Client: The target is an OsmC family peroxiredoxin from Atopobacter sp. AH10.

Its sequence: MLDWEGIDMSEQNVDLTIKREGEGFVLHEEGREEWHLLKDAGGYSPMEAVEAAAAVCGSYVLTSILKRSRLEATVTSVSVKAERANKDGVYGFASLSIYFLVDADEKDHERVQQLVPMVKKYCPVIRSLNPDIAIKEQLEFVSKK

The starting minibinder, 74 residues long: NRAAAAFLSNGLAWELNMLRDFIPFLEELAREYEERIEEEGDGSGEDAEMIEWLRDLIRDKSEEVEELEAAEAQ

Co-folded model of the target and the binder:
């Protein structure tokens, strides 16, 4: 990839290069799935990408904590809702509410529920966000009936 | 889960820091259940079972921390 001065960006020490394609940007590295960062073109907005990263990071942390606690439990899905607020003219995140859906035996439900507060302490993505953002974690169990 | 392990595999330091904070978290949780028994009783015995589970988990994770600390010192 070259910039306006003809510099080959492939020689820079960077993690990712994301290229404009039409009205949006696409992450397209050889051998990997494409990631389209334009909502109106069937992709996801940058804000949605941050929401998804936080939710999935939280799910991986919860999975690790449950395994380390010798609980048989599976995070089957995770949902996230962001609230935004104006700070200095920019509508960033005020809060991220993360909702885990977990499949576990009923005898383990209280144990699983009590471990949820550990998630936000050890999620690298959540820890990388502005600490003023309120992280709210909630968990529900899959209905077996 | 292999994906969660791969994503969180930040090495020995991350595991050790997590466990070092996890143990006090579990201890505080056990204390909350002990206080609930003192204030309200435990007619079903469910709170006592939770405390036993927490104490066993604390012991298990404390042993794991000792093992990881020994590995870090090498």
């Amino acid at each position: 990839m070259l910039d306006w001065e003809g510099i080959d960006m492939s020689e820079q020490n960077v993690d990712l290069t994301i290229k404009r394609e039409g009205e949006g940007f696409v992450l397209h590295e050889e051998g990997r799935e494409e990631w389209h960062l334009l909502k109106d073109a069937g992709g996801y907005s940058p804000m949605e990408a941050v929401e998804a990263a936080a939710a999935v990071c939280g799910s991986y942390v919860l999975t690790s904590i449950l395994k380390r606690s010798r609980l048989e439990a599976t995070v089957t899905s995770v949902s996230v809702k962001a609230e935004r607020a104006n700070k200095d003219g920019v509508y960033g995140f005020a809060s991220l509410s993360i909702y885990f859906l977990v499949d576990a035996d009923e005898k383990d439900h209280e144990r699983v529920q009590q471990l949820v507060p550990m998630v936000k302490k050890y999620c690298p993505v959540i820890r990388s966000l502005n600490p003023d953002i309120a992280i709210k974690e909630q968990l529900e169990f899959v209905s077996k009936k | 889960n292999r994906a969660a392990a791969a994503f969180l595999s930040n090495g020995l330091a991350w595991e050790l820091n997590m466990l070092r904070d996890f143990i006090p978290f579990l201890e505080e949780l056990a204390r909350e259940y002990e206080e609930r028994i003192e204030e309200e009783g435990d007619g079903s015995g469910e709170d006592a079972e939770m405390i036993e589970w927490l104490r066993d988990l604390i012991r298990d994770k404390s042993e794991e921390v000792e093992e990881l600390e020994a590995a870090e010192a090498q």

What is the site like?

Consultant: It is mostly helical. The target's Ile65, Leu115, Met118 and Tyr122 offer a hydrophobic surface to the binder's two helices, alongside charged Arg68, Arg70 and Glu110. All structures here are computed, and every statement about binding rests on a prediction, not a measurement.

Client: What about tyrosine in place of the binder's Lys61, in helix 2? The lysine hydrogen-bonds to the backbone of target Arg68.

Consultant: Predicted affinity falls. Tyrosine keeps that bond, rests against Arg68 and also bonds to the backbone of target Ser69, so the contacts don't explain the loss.

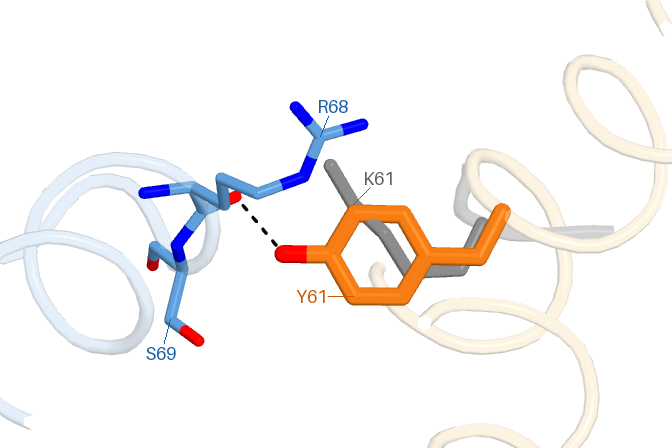
Tyrosine in place of Lys61 beside target Arg68 and Ser69, with the old side chain gray, the new one orange and target residues blue. In every panel, a dashed line is a polar contact in that particular model; the description keeps to bonds found in a majority of the models.

Client: And isoleucine in place of Leu57, which touches target Ser69 from helix 2?

Consultant: Predicted binding is weaker, although isoleucine reaches target Arg70 too. Its branching near the backbone may suit the helix less well.

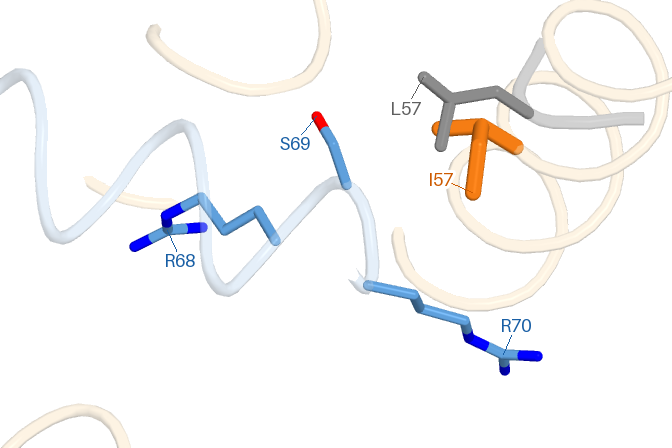
Isoleucine in place of Leu57, with target Arg68, Ser69 and Arg70.

Client: Valine in place of Met50, which lies against target Glu110 and Arg111 from the same helix?

Consultant: That is a predicted loss. Valine only grazes Arg111 and is probably too short, even though binder Trp53 gains contacts.

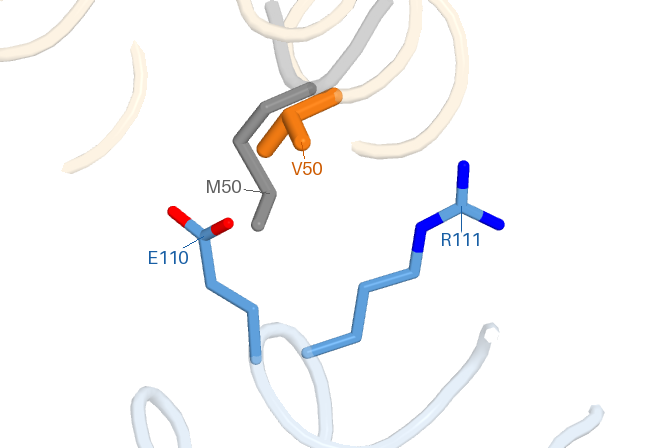
Valine in place of Met50, with target Glu110 and Arg111.

Client: In helix 1, Phe25 covers target Leu115, Pro117 and Met118. How does histidine fare in its place?

Consultant: Predicted affinity decreases. Histidine bonds to the backbone of target Gln114 and keeps Met118, but leaves Leu115 and Pro117. The bond apparently cannot replace that hydrophobic cover.

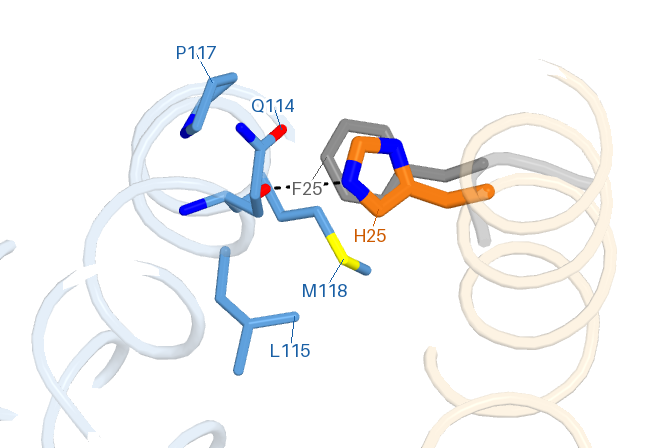
Histidine in place of Phe25, with target Gln114, Leu115, Pro117 and Met118.

Client: Phenylalanine in place of Met18, which meets target Arg68 and Tyr122 from helix 1?

Consultant: Predicted affinity rises, and this mutant becomes the current lead. The ring keeps both partners and adds target Ile65 and Met118. Better filling of this hydrophobic patch probably outweighs losing the salt bridge from binder Glu64 to target Arg68.

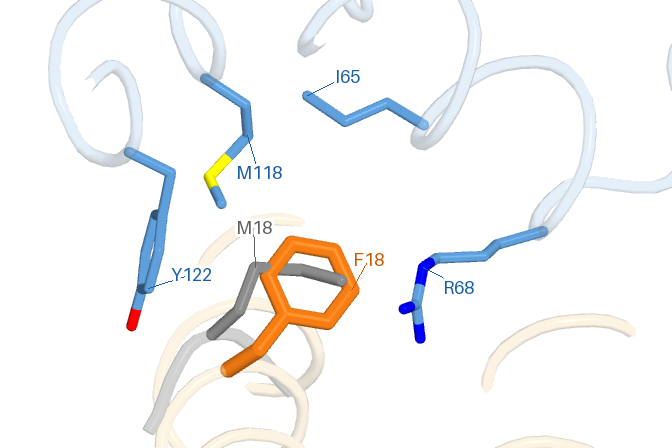
Phenylalanine in place of Met18, with target Ile65, Arg68, Met118 and Tyr122.

Client: Valine in place of Trp53, whose ring sits against target Leu71 and Arg111 from helix 2?

Consultant: Predicted binding is far weaker. The mutant cannot be placed reliably on the target, so its contacts are unknown. The large ring may be an anchor.

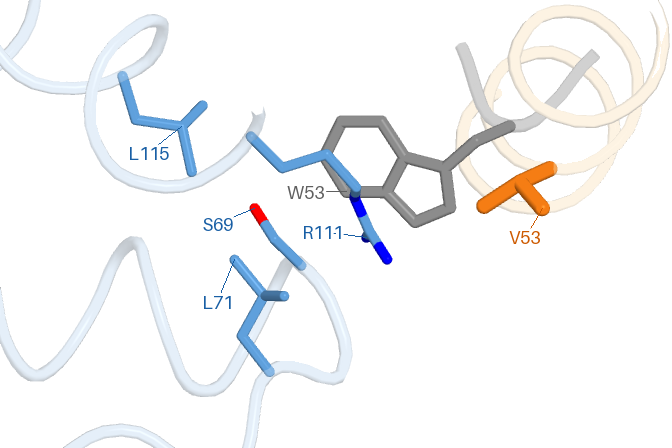
Valine in place of Trp53, with target Ser69, Leu71, Arg111 and Leu115.

Client: Glutamine in place of Leu8, early in helix 1, which touches target Val61?

Consultant: It is predicted to be tolerated, about level with the current lead, which stays. Glutamine makes no lasting contact, suggesting that the leucine contributes little.

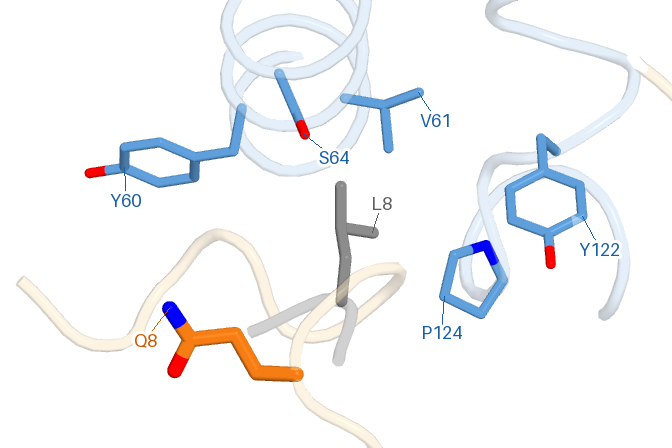
Glutamine in place of Leu8, with target Tyr60, Val61, Ser64, Tyr122 and Pro124.

Client: And the smaller serine in place of that same Leu8?

Consultant: Predicted affinity is essentially unchanged, and leucine stays. Serine also finds no stable partner, so the contact with target Val61 looks dispensable.

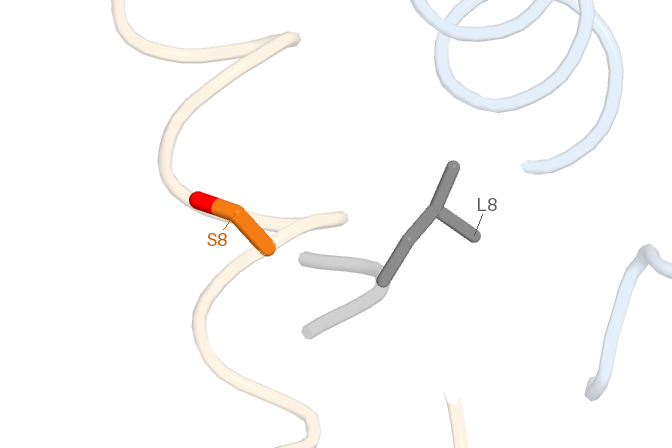
Serine in place of Leu8, with the old binder overlaid on the new pose.

Client: Isoleucine in place of Tyr33? This helix 1 tyrosine hydrogen-bonds to target Glu110 and leans on both it and Gln114.

Consultant: The mutation is predicted to be damaging. Isoleucine holds neither partner, and binder Arg36 loses its salt bridge to Glu110. Tyrosine's reach and hydroxyl probably both matter.

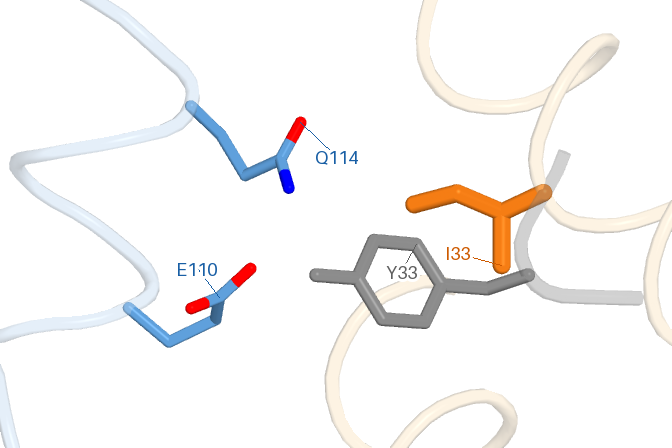
Isoleucine in place of Tyr33, with target Glu110 and Gln114.

Client: Aspartate in place of Phe18, which nestles among target Ile65, Arg68, Met118 and Tyr122?

Consultant: Predicted affinity falls sharply. Aspartate keeps only Tyr122, adding a backbone hydrogen bond, and binder Glu15 loses its salt bridge to target Arg68. A small charged group likely suits this greasy patch poorly.

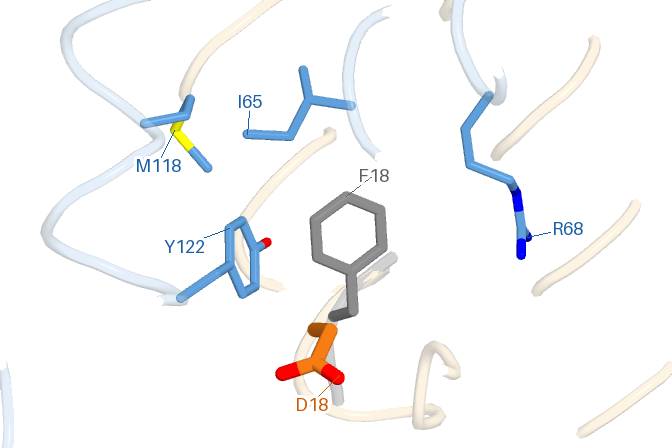
Aspartate in place of Phe18, with target Ile65, Arg68, Met118 and Tyr122.

Client: Leucine in place of Arg2, at the start of helix 1, which has no persistent target contact?

Consultant: That gives a predicted gain, so the current lead now carries Leu2 with Phe18. The leucine has no persistent contact either, leaving the gain unexplained.

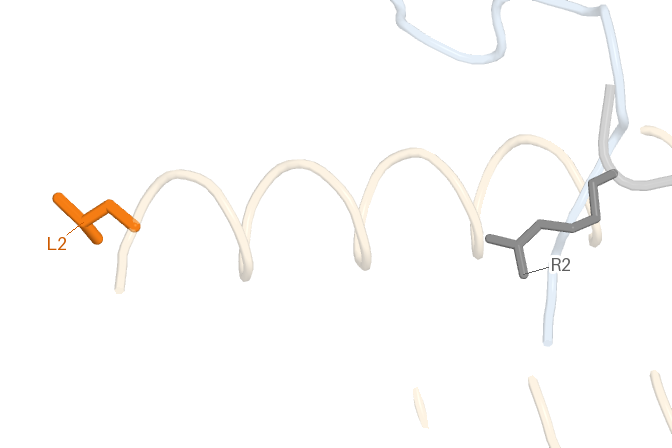
Leucine in place of Arg2, with the old binder overlaid on the new pose.

Client: On this background, what about histidine in place of Phe25, which still covers target Leu115, Pro117 and Met118?

Consultant: The predicted loss is large this time. Histidine again trades Leu115 and Pro117 for the backbone of target Gln114, and binder Phe18 also loses touch with target Met118. The two phenylalanines may support each other's fit.

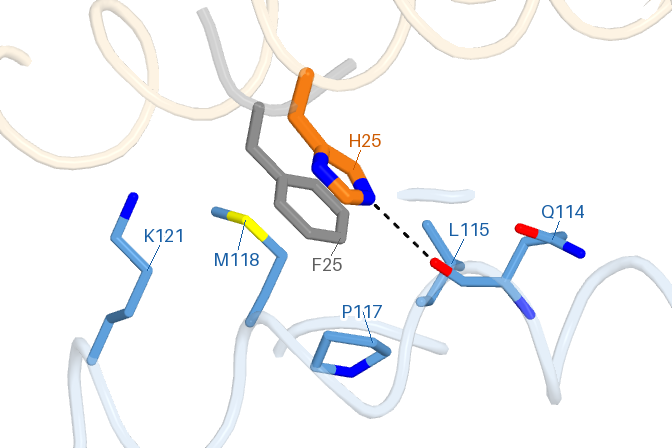
Histidine in place of Phe25, with target Gln114, Leu115, Pro117, Met118 and Lys121.

Client: Serine in place of Glu15? From helix 1, the glutamate touches the target's Leu2, hydrogen-bonds to its Trp4 and forms a salt bridge with its Arg68.

Consultant: Predicted affinity decreases. Serine merely brushes Arg68, presumably lacking the length and charge for those interactions.

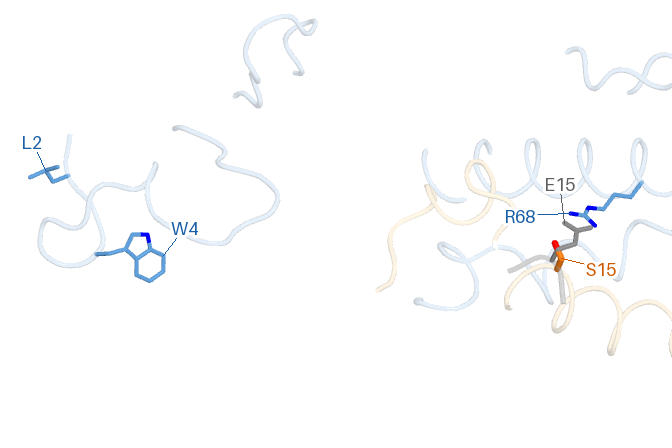
Serine in place of Glu15, with target Leu2, Trp4 and Arg68.

Client: Glutamate in place of Asp60, the helix 2 salt bridge partner of target Arg70?

Consultant: Predicted binding is weaker. The bridge survives, so the contacts offer no explanation, though a longer side chain may cost more to hold still.

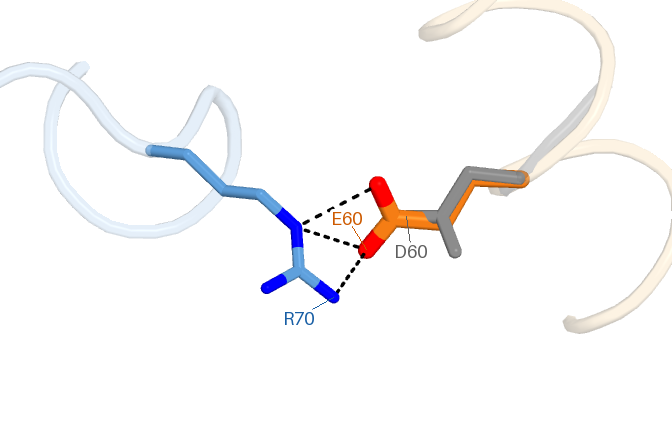
Glutamate in place of Asp60, with target Arg70.

Client: Proline in place of Ala6, which sits in helix 1 without a regular target partner?

Consultant: Predicted affinity falls. Proline and binder Ala5 both come to touch target Tyr60, but proline lacks a backbone amide hydrogen and may disturb the helix.

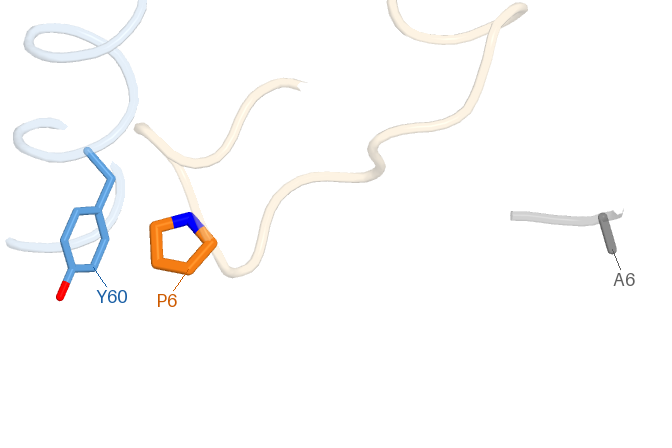
Proline in place of Ala6 near target Tyr60, with the old binder overlaid on the new pose.

Client: Tryptophan in place of Arg36, which forms a salt bridge from helix 1 to target Glu110?

Consultant: It is predicted to be damaging. Tryptophan settles on nothing in the target, which suggests that charge matters more than bulk here.

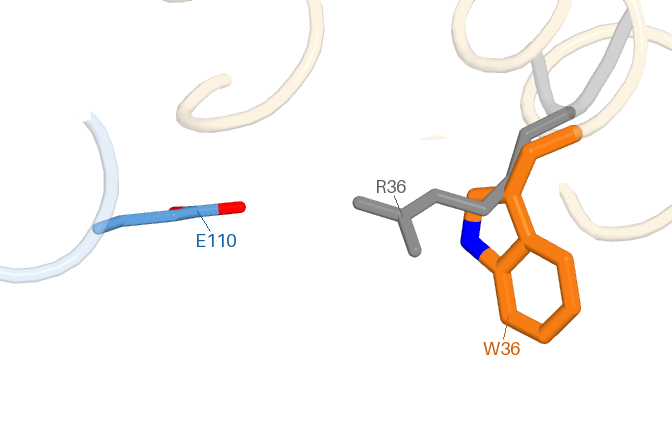
Tryptophan in place of Arg36, with target Glu110.

Client: And methionine back in place of Phe18? The ring now touches target Trp4 as well as Ile65, Arg68, Met118 and Tyr122.

Consultant: Predicted affinity decreases steeply. Methionine retains Arg68 and Tyr122, including a backbone hydrogen bond to the latter, but gives up Trp4, Ile65 and Met118. As with aspartate, the likely cause is an underfilled patch.

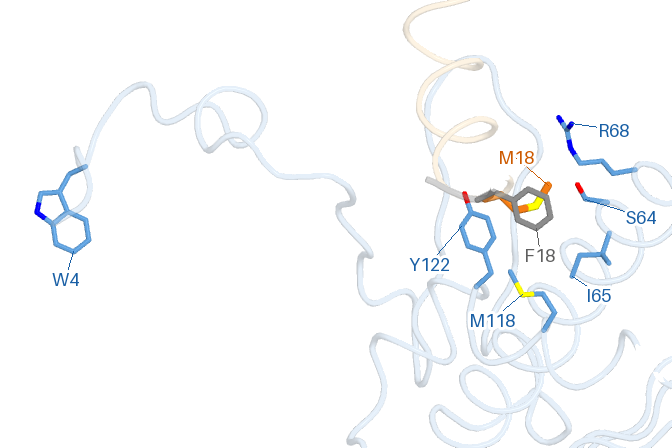
Methionine in place of Phe18, with target Trp4, Ser64, Ile65, Arg68, Met118 and Tyr122.

Client: Which design comes out best overall?

Consultant: The one with phenylalanine in place of Met18 and leucine in place of Arg2. Its predicted binding is far stronger than the starting design's, and its modelled interface is confident.

Its sequence: NLAAAAFLSNGLAWELNFLRDFIPFLEELAREYEERIEEEGDGSGEDAEMIEWLRDLIRDKSEEVEELEAAEAQ

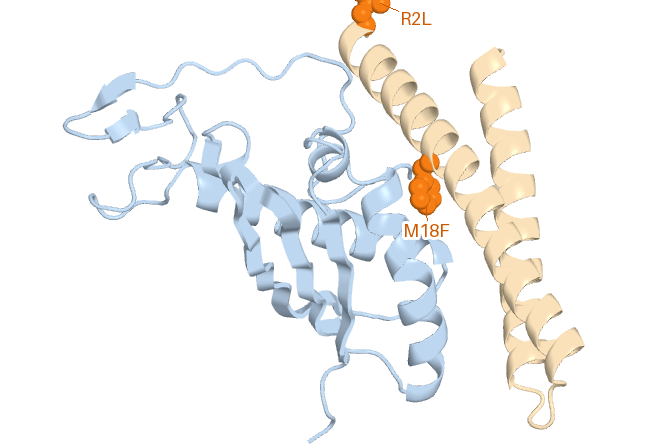
The final complex, with the target pale blue, the binder pale orange and the binder's Leu2 and Phe18 as orange spheres.

Client: So what does this target want from a binder?

Consultant: The predictions favor an aromatic face on helix 1: Phe18 against target Ile65, Met118 and Tyr122, and Phe25 over target Leu115 and Pro117. Binder Trp14 and Phe22 share that face, though no mutant tests them. On helix 2, they favor bulky Trp53 and long Met50 beside target Arg111.

Around this core, they favor polar partners of matching charge and reach: binder Glu15 and Lys61 for target Arg68 and its backbone, binder Asp60 for target Arg70, and binder Tyr33 and Arg36 for target Glu110. Binder position 8 tolerates polar replacements, and leucine is preferred over arginine at position 2 for no evident reason.

They disfavor smaller or more polar residues at the aromatic positions, broken salt bridges at positions 15 and 36, and proline early in helix 1. Even conservative swaps at positions 57 and 60 bring predicted losses, and extra contacts alone do not ensure a predicted gain.